# Designing a minibinder for a charged site with an exposed tryptophan

How does a helical bundle grip a surface where acidic and basic side chains lie beside small alanines and a bulky tryptophan? Covering nonpolar atoms is generally favorable, but taking water away from a charge is costly unless a partner replaces it. This is the problem posed by our target, Sigma 54 modulation protein/ribosomal protein S30EA.

Target sequence: MSAVANPATVAECLRVGAGFSQGDRNWIAEQFATLDARLAGFHADATELEVSVKDREARGQKVTLECWIAGRQKIVTTSAEEDLHAALNDVRDDLRRRLNDAKTRQEPRNNKRLRDTGQPEAGQPEAGPDGGDLDDDAPRADAGTA

Starting binder, 73 residues: STSEEDLLFLFNTFVDEIKDYIDNKSEEGKEQIIKFITLLRRKGEKRGDPALLMQAYLFREIAYSVFLYVAAQ

Backbone model:
């Protein structure tokens, strides 16, 4: 396992979205900083956190924290706690848990390939697609593969 | 700045996302590819990192070609 030269941190990867201002970024990043231990195995250039809130300080307040890591499913956590600080703690803690669960590979990508037959406009699909399996494994012919 | 090893890792990650999109043709997969390219360009601009910017432009060219290929299926 190679060392990550530019490990992801909240301070580097956090972006504030709707409902928050630039003035909120630093204190939210401090509140989220305990995520750094779970993020350190990912590249900062391929990681983004985005936090937003709807109806801030009003009924129906909802905080959303999204975590995008290239090559993995996007993680979205939300909290409807009326206290903004508590809602932020909720989404941080939920994200931490989801990042731990990602070690167990809950959603393998191969699942979607098995169910890729839902093409309703199949006017010319089966007639021509020869290259489906030829280019998956080896460059052209005799693959030699490893 | 972004090392050659990190650039290779990003390339392999992008290739995996491209292959997943070709296999599944999902709107979520397309959005993930576009997000990745946008993130790389933004970070390259913010840090003044020309290698990262060039990689983002390369990925954009590849993604456009793949999007056209899938649309022709």

Every structure and binding outcome here is computed, and none is measured.

Binder helix 1 lies against the target loops carrying His43, Asp45 and Ala70, while helix 2 crosses the strands carrying Glu48 and Trp68. Substitutions are always in the binder. Each mutant is built from, and compared with, the parent sequence, meaning the best design so far.

## 1. L39K/R42Y/R47M

Problem: On helix 2, Leu39 rests on target Ala46, Thr47, Glu48 and Trp68. Binder Arg42 and Arg47 form salt bridges with target Glu48 and Asp45, respectively. What happens when all three change?

Solution: Predicted affinity is far lower, and no reliable complex emerges. Placing a charge in a packed position while removing two salt bridges probably costs too much, though the effects cannot be separated.

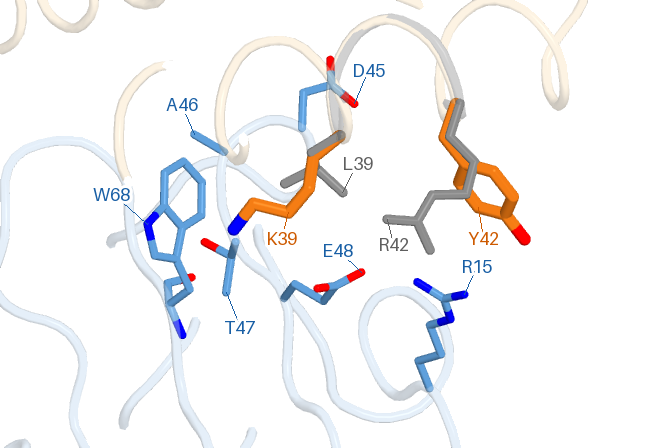
L39K/R42Y laid onto the parent's pose near target Arg15, Glu48 and Trp68, with old side chains gray, new ones orange and target residues blue. Here and below, any dashes link polar atoms that lie close in one sampled model; the text goes by what most predictions agree on, which may be fewer bonds.

## 2. L10F/R42W/L52F

Problem: Leu10 on helix 1 touches target Asp45, which Leu52 on helix 3 only grazes. Binder Arg42 meets target Arg15 and Glu48. Do aromatic rings suit these positions?

Solution: By the model, this mutant is much less likely to bind. Its placement is uncertain, but added bulk and the loss of arginine's charge are plausible causes.

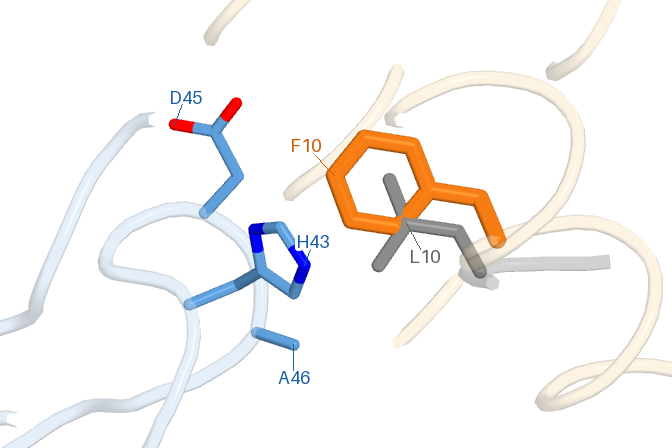
L10F beside target His43, Asp45 and Ala46.

## 3. N24Y/K43N

Problem: Asn24 on helix 1 scarcely reaches target Asp116, while Lys43 on helix 2 hydrogen-bonds to the backbone of target Ala44 and Thr47. How do tyrosine and asparagine compare?

Solution: Predicted affinity drops steeply, and the binder finds no convincing position. Asparagine may be too short to reach those backbone groups, although the tyrosine could also contribute.

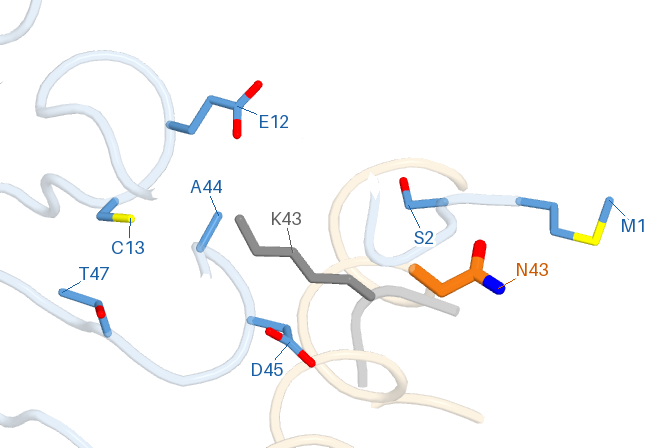
K43N near target Ala44, Asp45 and Thr47.

## 4. K43R

Problem: Besides making those backbone bonds, binder Lys43 lies against target Ala44 and Asp45. Does exchanging one positive side chain for another matter?

Solution: The mutant is far more likely to bind, by the model, and becomes the parent sequence. Arg43 keeps both backbone partners, touches target Cys13 and forms a salt bridge with target Asp45. As the binder shifts, its Leu10 gains target His43 and its Phe36 leaves target Ala70. Arginine's broad guanidinium group probably serves more partners at once than lysine's amine can.

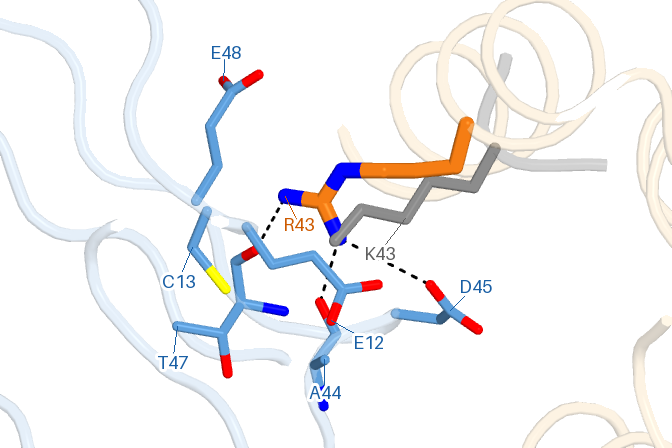
K43R among target Cys13, Ala44, Asp45 and Thr47.

## 5. R43K/L52P

Problem: Binder Arg43 now pairs with target Asp45, which binder Leu52 merely brushes. What follows from restoring lysine and putting proline in helix 3?

Solution: Modelled affinity is much lower. In a shifted pose, Lys43 bonds to the backbone of target Ala44 but lacks the salt bridge, Pro52 makes no lasting contact, and binder Asp6 approaches the like-charged target Asp45. Undoing K43R could explain the loss, and proline may also disturb its helix.

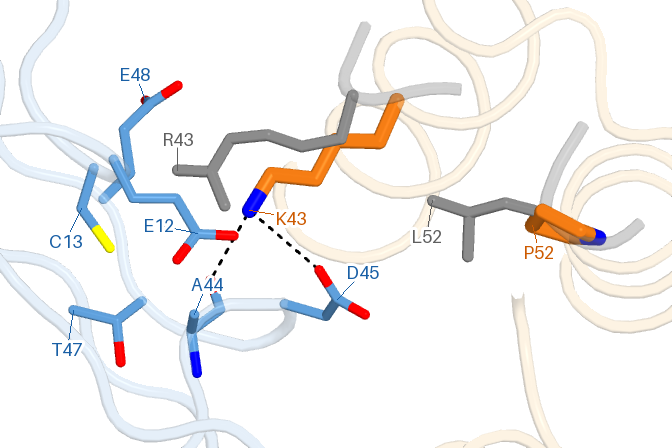
R43K/L52P with target Cys13, Ala44, Asp45 and Thr47.

## 6. G29Y/Q32V/K35Y

Problem: On helix 2, Gly29 has no regular partner, Gln32 hydrogen-bonds to target Trp68 and the Arg72 backbone, and Lys35 touches target Trp68 while pairing with Glu48. Does a more hydrophobic face suit the tryptophan?

Solution: Binding becomes far less likely, by the model, with no dependable pose. The lost hydrogen bonds and salt bridge may outweigh any nonpolar gain, or the rings may crowd the site.

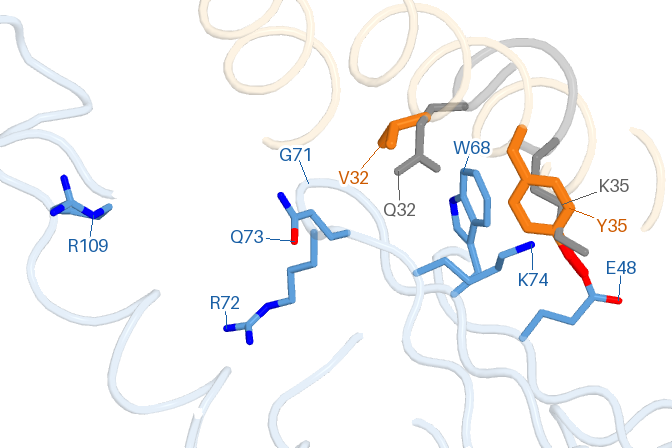
Q32V/K35Y near target Glu48, Trp68 and Arg72.

## 7. L10F/D20Q/K46D

Problem: On helix 1, Leu10 contacts target His43 and Asp45, and Asp20 bonds to target Arg109 and Asn110. On helix 2, Lys46 sits near the like-charged target Arg25. What is the net effect of replacing them?

Solution: The result is a large fall in predicted affinity. Phe10 keeps leucine's partners, but Gln20 and Asp46 hold none. The binder moves, and its Glu17 also loses a salt bridge to target Arg109. Those lost pairs may matter more than the extra packing by binder Phe36 and Leu39.

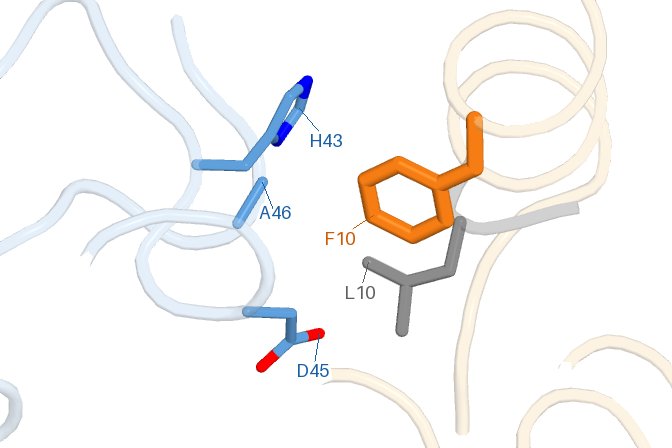
L10F against target His43, Asp45 and Ala46.

## 8. L39E/R43E/L52Y

Problem: Binder Leu39 lies against target Glu48 and Trp68, while binder Arg43 pairs with target Asp45 and Leu52 skims it. How do two glutamates and a tyrosine fare?

Solution: The model rates binding as much less likely and cannot place the binder reliably. Both new carboxylates would face acidic target residues, so repulsion is a reasonable inference.

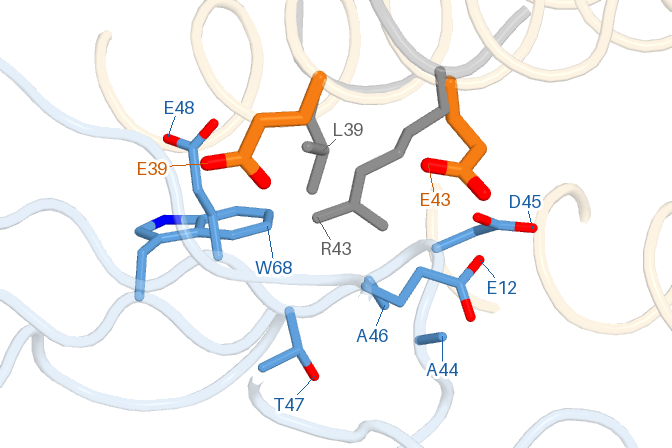
L39E/R43E laid onto the parent's pose near target Asp45, Glu48 and Trp68.

## 9. Q32E/L39E

Problem: Binder Gln32 and Leu39 both touch target Trp68. With binder Arg43 left in place, what do glutamates do here?

Solution: Predicted affinity is again far lower, without a trustworthy pose. Every mutant with a charge at binder position 39 has fared badly, suggesting a need for a nonpolar side chain, though none changes that position alone.

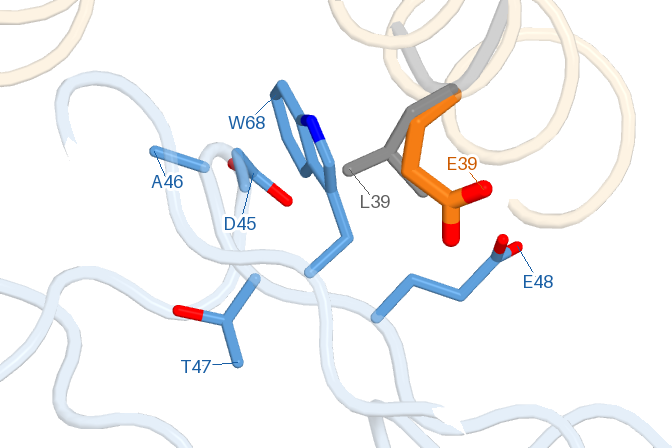
L39E beside target Ala46, Thr47, Glu48 and Trp68.

## 10. L8E/L39I

Problem: Leu8 on helix 1 has no steady partner, while binder Leu39 spans target Ala46, Thr47, Glu48 and Trp68. What comes of an acid at the first and an isomer at the second?

Solution: Predicted affinity is higher, and both substitutions enter the parent sequence. Glu8 stays off the interface, and Ile39 keeps every partner except Trp68. The binder resettles with its Glu31 on target Trp68 and its Glu17 on target Ala70 and Gly71, giving up salt bridges to target Arg109 and between its Arg43 and target Asp45. Isoleucine's branching may favor this fit, but the contacts do not clearly explain the gain.

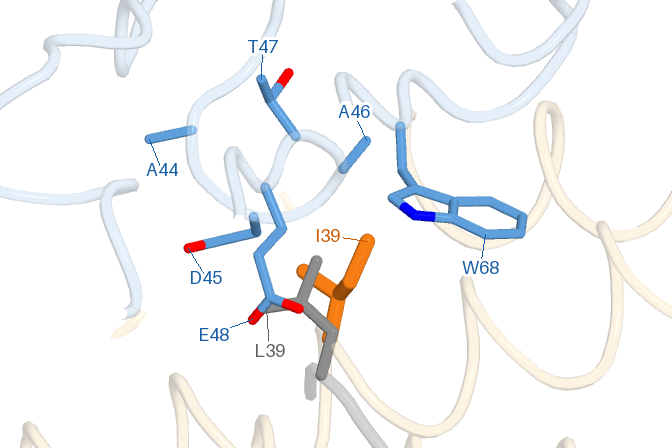
L39I with target Ala46, Thr47, Glu48 and Trp68.

## 11. D23E/R42A

Problem: Asp23 on helix 1 makes no consistent contact. Binder Arg42 pairs with target Glu48 but also presses against the positive target Arg15. Which way does lengthening the acid and trimming the arginine tip the balance?

Solution: This mutant is less likely to bind, by the model. Neither new residue engages the target, and binder Ile39 slips off target Ala46 and Thr47. Arginine's salt bridge and packing seem worth the nearby repulsion.

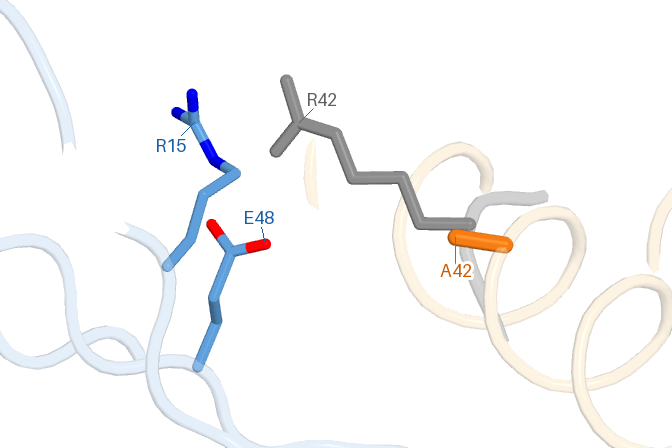
R42A opposite target Arg15 and Glu48.

## 12. K46E/R47E/L52V

Problem: Binder Lys46 lies near target Arg25, binder Arg47 pairs with target Glu12 and Asp45, and binder Leu52 grazes that aspartate. What do two charge reversals and a valine bring?

Solution: Computed affinity falls sharply. In the shifted complex, Glu46 gains a salt bridge to target Arg15, but Glu47 faces the two acids that arginine once paired with. Val52 remains marginal. Repulsion at position 47 probably outweighs the new pair.

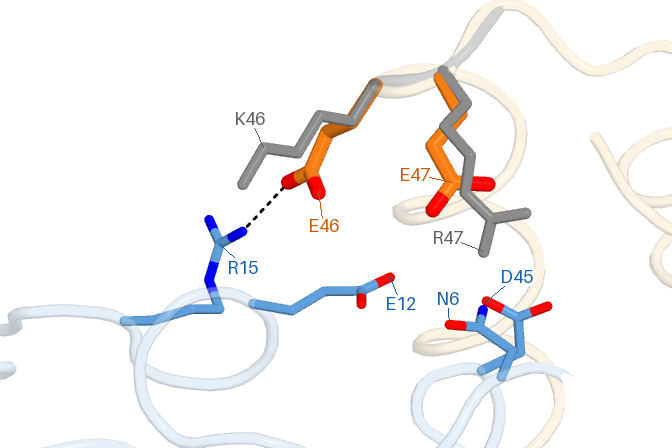
K46E/R47E near target Glu12, Arg15 and Asp45, with the old binder laid onto the new pose.

## 13. F36L/R42Q

Problem: Phe36 on helix 2 covers target Ala46 and Ala70, and binder Arg42 contacts target Arg15 and Glu48. Can smaller, neutral side chains do these jobs?

Solution: By the model, binding is much less likely. Leu36 touches target Ala46 and Trp68, Gln42 has no stable partner, and binder Glu17 loses its packing against target Ala70 and Gly71. The fall exceeds that of D23E/R42A, hinting that removing the ring adds to the cost of removing arginine.

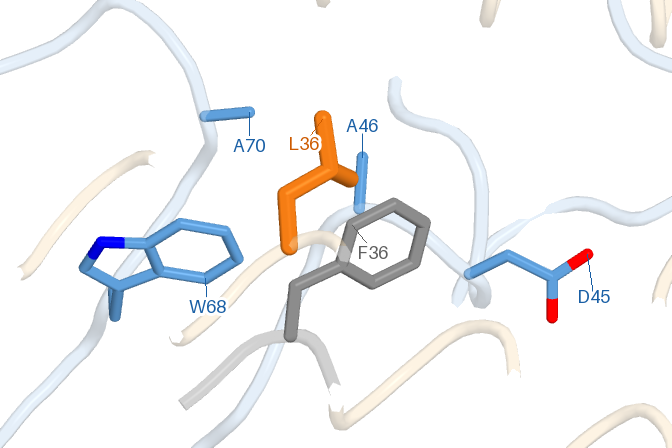
F36L among target Ala46, Trp68 and Ala70.

## 14. E31W/L52R

Problem: Glu31 on helix 2 touches target Trp68 and pairs with target Lys74, while binder Leu52 hardly reaches target Asp45. Do tryptophan and arginine suit these neighbors?

Solution: Expected affinity is far lower, and no clear binding arrangement appears. A lost salt bridge or poorly accommodated bulk could be responsible, but there are no contacts to judge from.

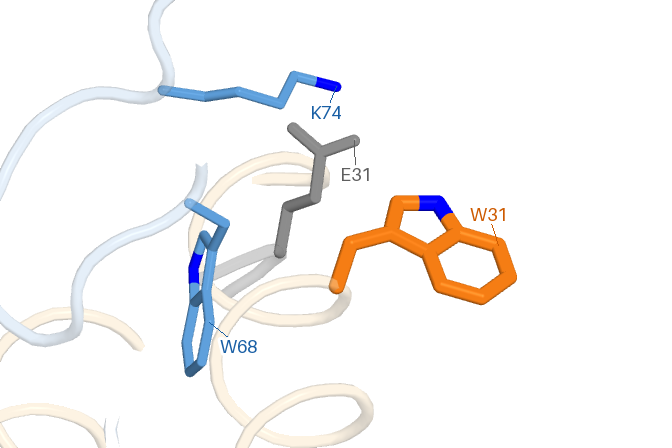
E31W beside target Trp68 and Lys74.

## 15. E17K/R47F

Problem: Glu17 on helix 1 rests on target Ala70 and Gly71, bonding to the latter's backbone. Binder Arg47 bridges target Glu12 and Asp45. What do lysine and phenylalanine change?

Solution: The mutant is far less likely to bind, by the model, and its pose is unresolved. Phenylalanine cannot pair with two acids, which offers one explanation, while lysine's share is unknown.

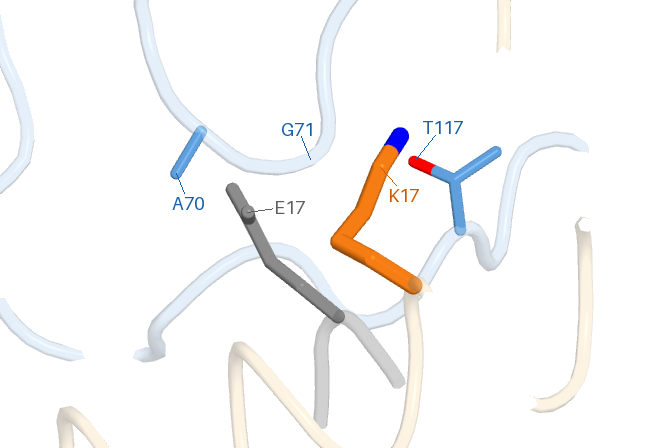
E17K near target Ala70, Gly71 and Thr117.

## 16. S1N/E17M/Q32N

Problem: Ser1, at the binder's tip, has no fixed partner. Binder Glu17 meets target Ala70 and Gly71, and binder Gln32 meets target Trp68 and the Arg72 backbone. How do two asparagines and a methionine fare?

Solution: Predicted affinity rises, and all three substitutions are kept. Asn1 stays free, while Met17 lies against target Trp68 and Asn32 hydrogen-bonds to it. Binder Phe36 and Ile39 also reach that ring as binder Glu31 leaves, and binder Arg43 regains its salt bridge with target Asp45. Fuller enclosure of the tryptophan may explain the gain, though no single substitution can take the credit.

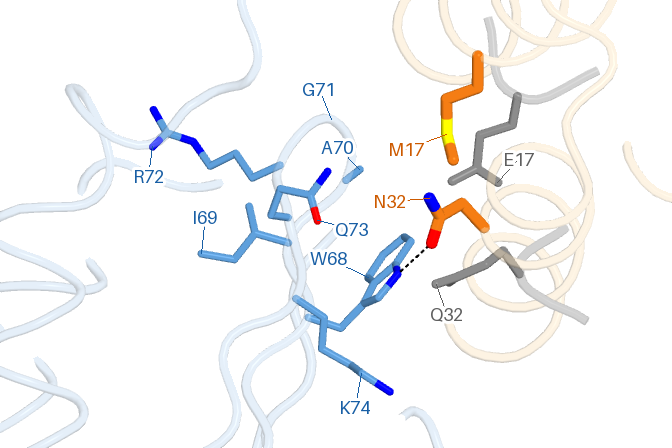
E17M/Q32N around target Trp68, Ala70, Gly71 and Arg72.

## What this target wants

Mutant 16 is the best design overall. It carries S1N/L8E/E17M/Q32N/L39I/K43R, with a confidently modelled interface and far higher predicted affinity than the start.

Final sequence: NTSEEDLEFLFNTFVDMIKDYIDNKSEEGKENIIKFITILRRRGEKRGDPALLMQAYLFREIAYSVFLYVAAQ

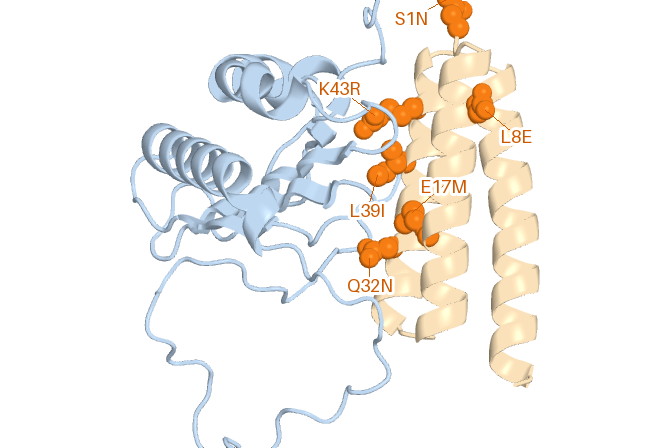
The final complex, with the target pale blue, the binder pale orange and side chains that differ from the start as orange spheres.

The predictions favor a positively charged helix 2 facing the target's acids. The clearest preference, and the only one isolated, is arginine over lysine at binder position 43, beside target Asp45 and the neighboring backbone. Binder Lys35 and Arg42 pair with target Glu48, and binder Arg47 with target Glu12 and Asp45.

Around target Trp68, they favor the binder's nonpolar Met17, Phe36 and Ile39, with a neutral amide at position 32 for hydrogen bonding. On helix 1, Asp6 hydrogen-bonds to target His43 while Phe9 and Leu10 cover it.

They disfavor mutants with a charge at binder position 39, acids at 43 or 47, no arginine at 42, or new aromatic rings at 29, 31 and 35. Because those substitutions all come in combination with others, each warning remains an inference.